The site on this bacterial DUF1788 domain-containing protein posed a mixed chemical problem. A binder had to cover hydrophobic side chains on several helices, satisfy exposed backbone in a neighbouring loop, and accommodate both acidic and basic residues around them.

Target sequence: MTGTLFTDVSLDRSIAALRSDLLEASGPKISTMRNYRFAILVYDPTEEFKLRRLIRNLSDDLKGGGWNVRSISLHQLLLNRIKAEDPKLIESTIRMEHRLYERDPDRALNHLKDKLSHYIDGVDGIAKDVVNLIDEFATENPLVVNRTLVLLARTGALYPFFRSSALLKLIDGKMRNLPVVLLYPGKRQDLNALSFMGELSADRDYRPRIYS

The starting design, a 63-residue helical minibinder: SKKIKIKLFIVKYYYAILEIAYKDDEEKVEKAFNLYQKVMFNIDKYDEETIEKFLKQFEKEFK

Modelled complex:
Amino acid sequence: MTGTLFTDVSLDRSIAALRSDLLEASGPKISTMRNYRFAILVYDPTEEFKLRRLIRNLSDDLKGGGWNVRSISLHQLLLNRIKAEDPKLIESTIRMEHRLYERDPDRALNHLKDKLSHYIDGVDGIAKDVVNLIDEFATENPLVVNRTLVLLARTGALYPFFRSSALLKLIDGKMRNLPVVLLYPGKRQDLNALSFMGELSADRDYRPRIYS
Amino acid sequence: SKKIKIKLFIVKYYYAILEIAYKDDEEKVEKAFNLYQKVMFNIDKYDEETIEKFLKQFEKEFK
């Protein structure tokens, strides 16, 4: 039997490995670098509901052991920013895009990318929301940093615009020493390269530990 | 072409999300998200006819 270097690994095993590293006696060890506590858990997007169930079970187990656990939905952060827009602006944007859709799908997609890029990749977009939420969570729980977990979830909703490397650059140094795990729908192509949803060119970042 | 239909599906998804964000319909958002993610993960495996079927399904359910 021959497979690729990164053949499918049981999601149960990935979560068990993550759990073990979080529970290390000296504090969470979810990275190969000192004072760096960001990791990525890669999962097959077709297993989204299994992932959610296993993550809920992990969260419940940790909370039973005295942990504070917070899940941040990147999809909800995007929706919140859209909801904050003037509804008339959104309605006019939708009408214009329906006209572009009928005539030129490439232009429609590029216009959509331009409208969304500042939310998804911008310094004042969802990365800022993530930083603010982490800061709030750390401030609320200052004495239990080693027993506080932040999960970044629902990233598949941001395909094809999301890049984990872009998010990491914007939140780097701003995670208040909390363990932060990005739930990443995609494929691991080598030890440090990820393919979002199996479609995009691999993102490369050598600092996070990757559970897959 | 297949690439055109993929682009149309992405565009359709995001306009559905833009429209329903104000309605606070979490169930509809999750349904749209789940169909979108499932289709896009397997997009390389589908022929043009199959992607067209998913596009029509999405339009019917989420306008």

All structures and binding effects described here were computed, and none was measured.

The first round made the binder edits p.Leu18Tyr and p.Glu19Gln in helix 1, where Leu18 had rested against target Ile82 and Glu19 against target Ile94. Predicted binding was far weaker, and the starting design remained the current lead. The variant could not be placed reliably, so contacts offered no explanation.

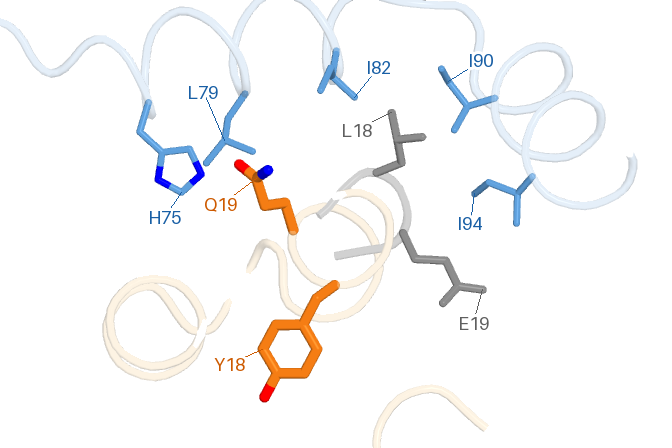
Edits p.Leu18Tyr and p.Glu19Gln, overlaid on the earlier pose near target Ile82 and Ile94, with old side chains gray, new ones orange and target residues blue. Dashes in these pictures mark polar contacts in a single prediction; the discussion ignores those that don't recur across predictions.

Round two combined p.Ile10Leu and p.Tyr14Arg. Ile10 had touched target Leu109 and Pro160. Tyr14 had lain against target Leu112, Leu116 and Phe161 while hydrogen-bonding to the backbone of Ala157, Leu158 and Tyr159. The pair ranked worse. Leu10 kept only Leu109, and Arg14 only Leu112 and the Tyr159 bond. A charged, flexible chain probably suited this hydrophobic pocket poorly, though either edit could have contributed.

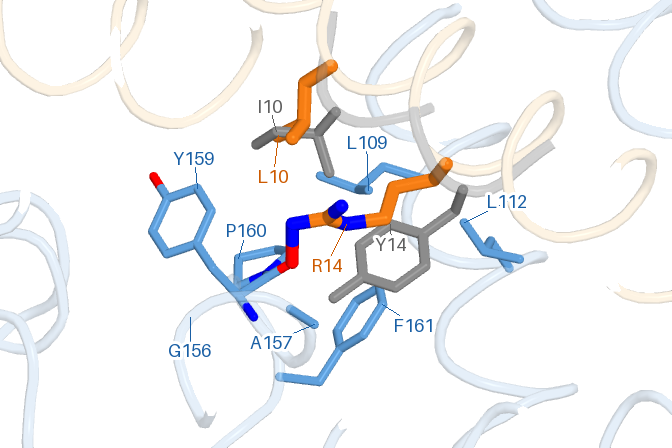
Edits p.Ile10Leu and p.Tyr14Arg beside target Leu109, Leu112 and Phe161.

Round three tried p.Leu8Phe, at a helix 1 position touching target Tyr101 and Pro105. It was predicted to be harmless but brought no gain, and was not kept. The ring met the same two partners, suggesting that extra bulk found nothing more to cover.

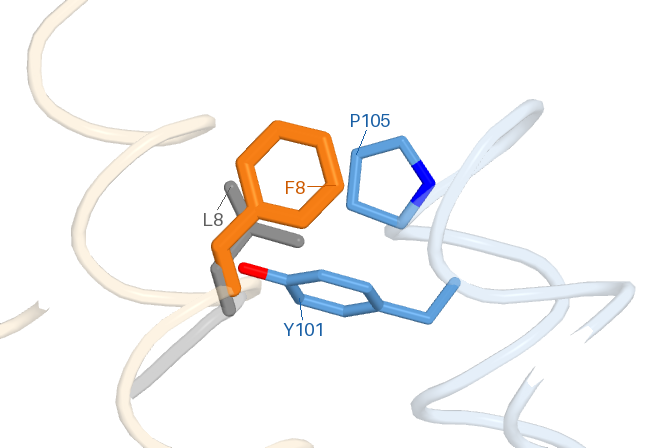
Edit p.Leu8Phe with target Tyr101 and Pro105.

In helix 2, round four made p.Phe33Tyr, where the ring had contacted target Glu48, His75, Gly156 and Ala157. Predicted binding was about the same, and the current lead stood. Tyrosine kept His75 and Ala157 and reached Arg154, but its hydroxyl found no hydrogen bond to the target.

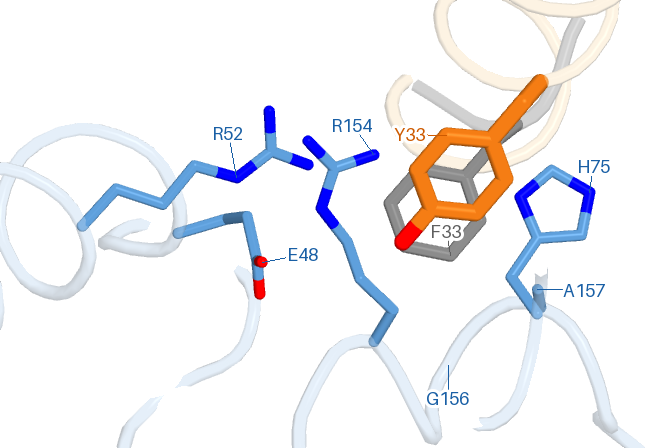
Edit p.Phe33Tyr among target His75, Arg154 and Ala157.

Round five introduced p.Tyr14Val and p.Tyr36Val. Both tyrosines had hydrogen-bonded to the target loop's backbone, with Tyr36 also leaning on target Tyr159. The modelled interface deteriorated. Val14 still touched target Leu112 and Phe161 but made no hydrogen bonds, and Val36 had no lasting contact. Valine was probably too short to replace these residues, and it lacked their hydroxyl.

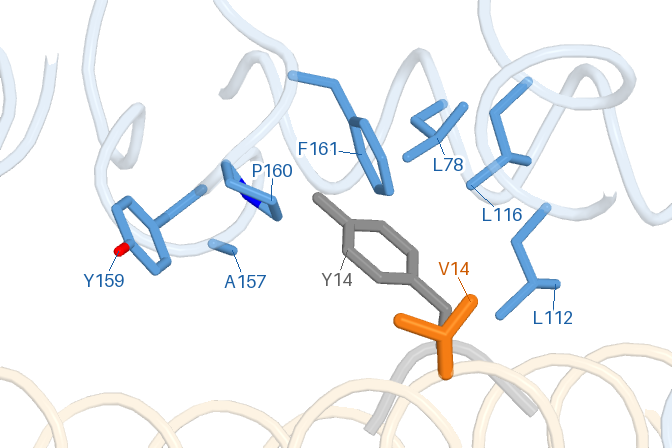
Edit p.Tyr14Val near target Leu112, Ala157 and Phe161.

Round six paired p.Glu30Gln with p.Ile43Ala in helix 2. Glu30 had formed salt bridges with target Arg52 and Arg154, and Ile43 had touched target Glu199. The combination was predicted to be very harmful and gave no dependable binding geometry. Losing the charge was a plausible cause, but could not be separated from shortening Ile43.

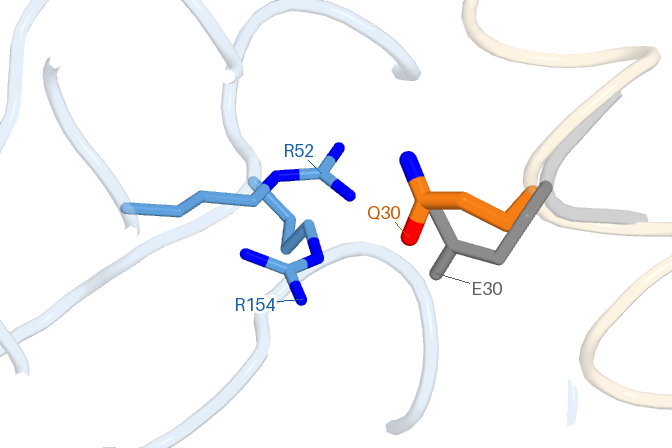
Edit p.Glu30Gln, overlaid on the earlier pose, with target Arg52 and Arg154.

Round seven made p.Phe41Asn alone, replacing a helix 2 ring that had lain across target Asp44, Pro45, Thr46, Lys187 and Met197. The variant ranked better and became the current lead. Asn41 touched Pro45 and hydrogen-bonded to its backbone, while binder Gln37 gave up its own bond there. This largely polar edge may have suited a small amide better than a broad hydrophobic ring.

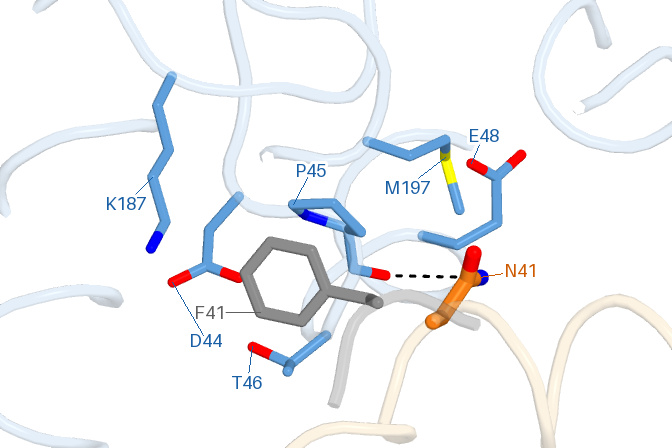
Edit p.Phe41Asn beside target Asp44, Pro45 and Thr46.

Round eight brought p.Tyr14Met and p.Glu30Lys, replacing the pocket tyrosine and an acid now paired only with target Arg154. Predicted binding was much weaker. Met14 touched target Leu112 and Phe161 without bonding to the loop, and Lys30 held no persistent contact. Lost hydrogen bonds and a positive charge near arginine probably both counted.

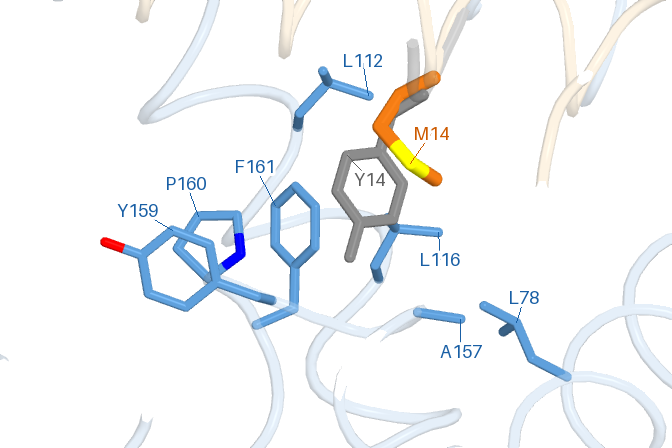
Edit p.Tyr14Met near target Leu112, Tyr159 and Phe161.

Round nine tested p.Lys7Tyr and p.Val11Trp in helix 1. Lys7 had bridged to target Asp106 and touched Leu109, while Val11 sat among target Tyr101, Ala108, Leu109 and Leu112. Together they were expected to hurt. Tyr7 lost the salt bridge, and Trp11 hydrogen-bonded to target Glu97 but left Leu112, as did binder Tyr15. The indole may have been too large for this spot.

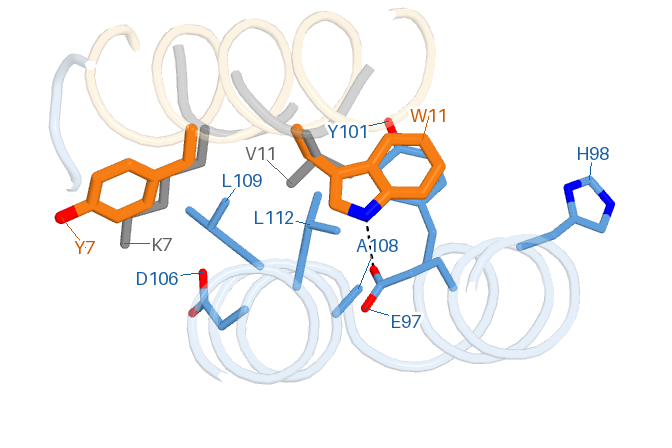
Edits p.Lys7Tyr and p.Val11Trp with target Glu97, Asp106 and Leu112.

Round ten made p.Leu8Gly and p.Leu18Arg. Leu8 had covered target Tyr101 and Pro105, and Leu18 target Ile82 and Ile90. The variant ranked worse. Gly8 only grazed Tyr101, while Arg18 bridged to target Glu97 but lost Ile90 and approached the positive target Lys115. Repulsion, poorer packing and glycine's tendency to loosen helices were all possible causes.

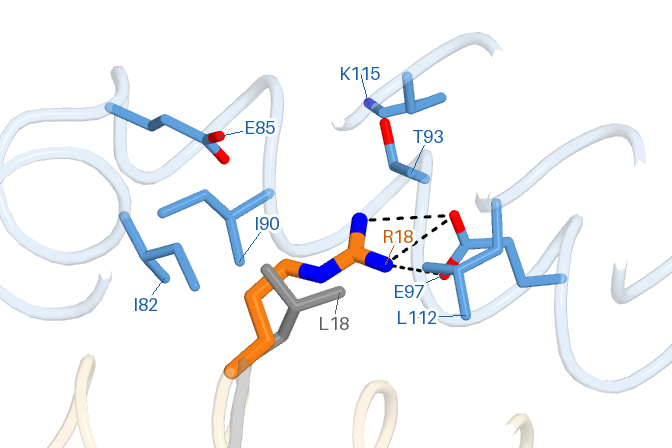
Edit p.Leu18Arg among target Ile82, Glu97 and Lys115.

Round eleven combined p.Glu19Arg and p.Phe33Val. Glu19 had touched target Ile94, and Phe33 by then contacted only target His75. The modelled interface improved, and both edits entered the current lead. Arg19 kept Ile94 and added a salt bridge to target Glu97, while Val33 still reached His75. Reversing the charge near an acid was a likely benefit, although neither edit was tested alone.

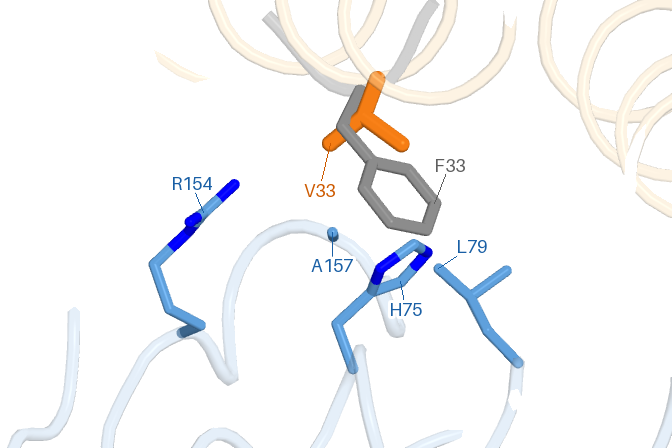
Edit p.Phe33Val near target His75, Leu79 and Ala157.

Round twelve introduced p.Tyr22Gln and p.Gln37Glu. Tyr22, in the loop after helix 1, had rested on target Pro87 and Ile90; Gln37, in helix 2, now hydrogen-bonded to target Arg52 and Arg154 and touched Ala157. Predicted binding was stronger, and this became the current lead. Gln22 kept both contacts and bonded to the backbone of target Ile82 and Glu85, apparently capping a helix end. Glu37 formed salt bridges with both arginines. Either change could have supplied the gain.

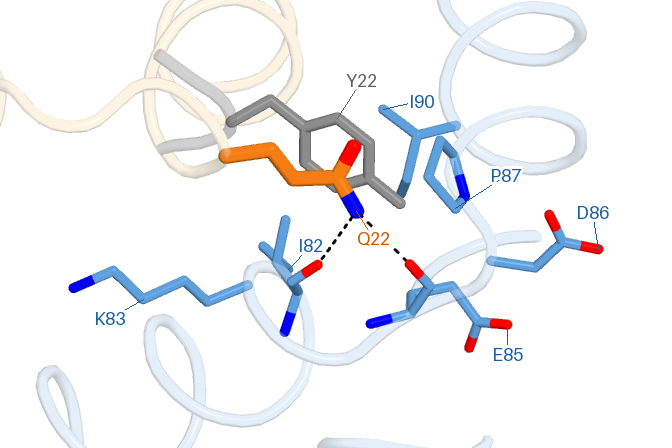
Edit p.Tyr22Gln with target Ile82, Glu85, Pro87 and Ile90.

Round thirteen tried p.Met40Ile and p.Lys53Ser. Met40, in helix 2, had touched target Tyr159, while Lys53, in helix 3, had no regular target partner. The pair was predicted to be harmless and was not adopted. Ile40 kept Tyr159 and added target Met197, and Ser53 stayed clear, suggesting that either hydrophobic side chain served at position 40.

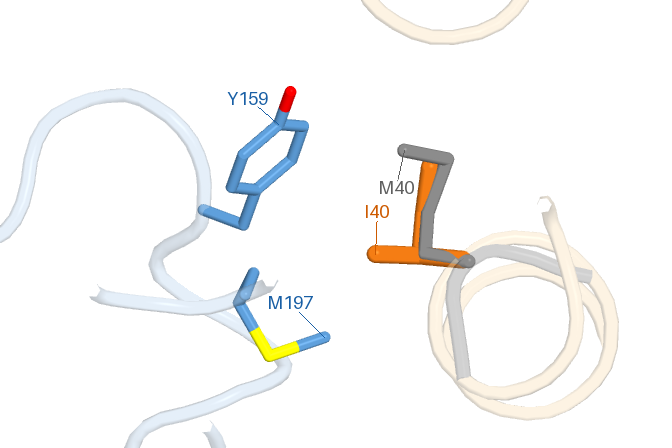
Edit p.Met40Ile with target Tyr159 and Met197.

Round fourteen made p.Tyr14Val and p.Glu37Gln, replacing the loop-bonding tyrosine and the acid bridging target Arg52 and Arg154. The edits were predicted to be harmful. Val14 retained all three hydrophobic partners but no backbone bonds, and Gln37 reverted to ordinary hydrogen bonds. Packing alone apparently could not make up for the polar losses.

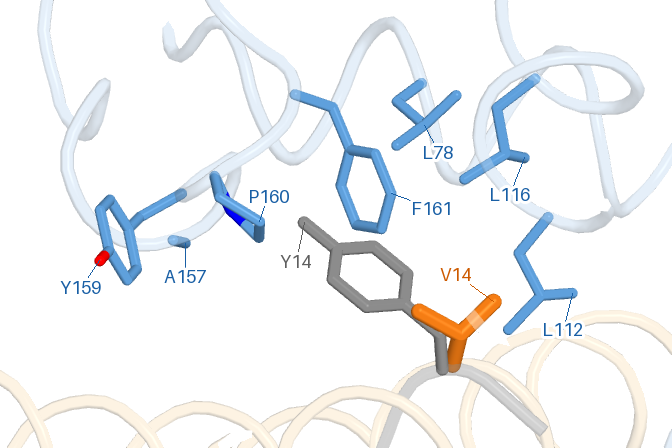
Edit p.Tyr14Val beside target Leu112, Leu116 and Phe161.

Round fifteen paired p.Leu8Ser with p.Tyr36Phe. Leu8 had touched target Tyr101 and Pro105; Tyr36 had contacted target Ala157 and bonded to the Tyr159 backbone. The variant ranked about level, leaving the current lead in place. Ser8 kept Tyr101, and Phe36 kept Ala157 without the bond, so this hydroxyl seemed dispensable.

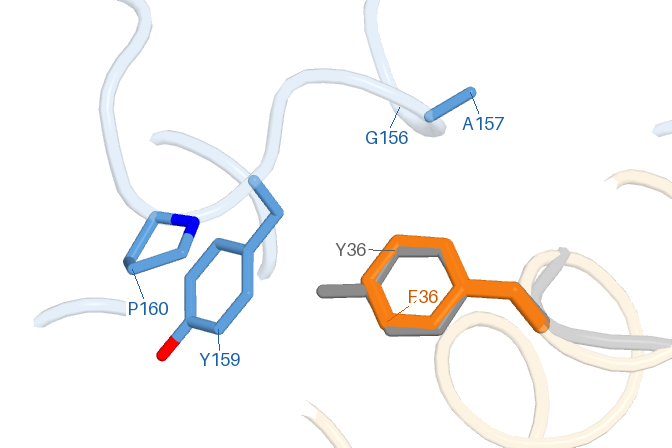
Edit p.Tyr36Phe near target Ala157 and Tyr159.

The best design was that of round twelve, carrying p.Glu19Arg, p.Tyr22Gln, p.Phe33Val, p.Gln37Glu and p.Phe41Asn. It ranked far better than the start, with a confidently predicted interface.

Final sequence: SKKIKIKLFIVKYYYAILRIAQKDDEEKVEKAVNLYEKVMNNIDKYDEETIEKFLKQFEKEFK

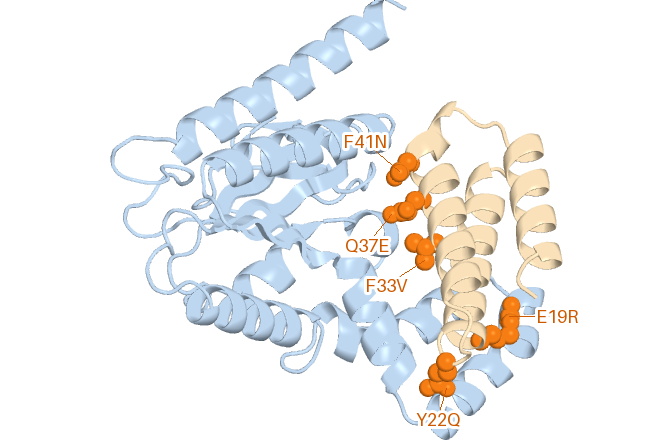
The final complex, with the target pale blue, the binder pale orange and side chains differing from the start as orange spheres.

The predictions favored a hydrophobic binder helix 1, with Ile10, Val11 and Leu18 on the target's aliphatic surface and Tyr14 both filling the pocket and bonding to the loop backbone. They favored complementary charges around it: binder Lys7 and Arg19 opposite target Asp106 and Glu97, and binder Glu30 and Glu37 facing the target's arginines. Amides at binder positions 22 and 41 suited exposed target backbone, while positions 8, 33 and 40 tolerated some variety, and position 36 accepted either phenylalanine or tyrosine. The edits to avoid, though all were tested only in pairs, were replacing Tyr14, removing the charges at binder positions 7, 30 or 37, adding bulk at 11, and putting tyrosine or arginine at 18.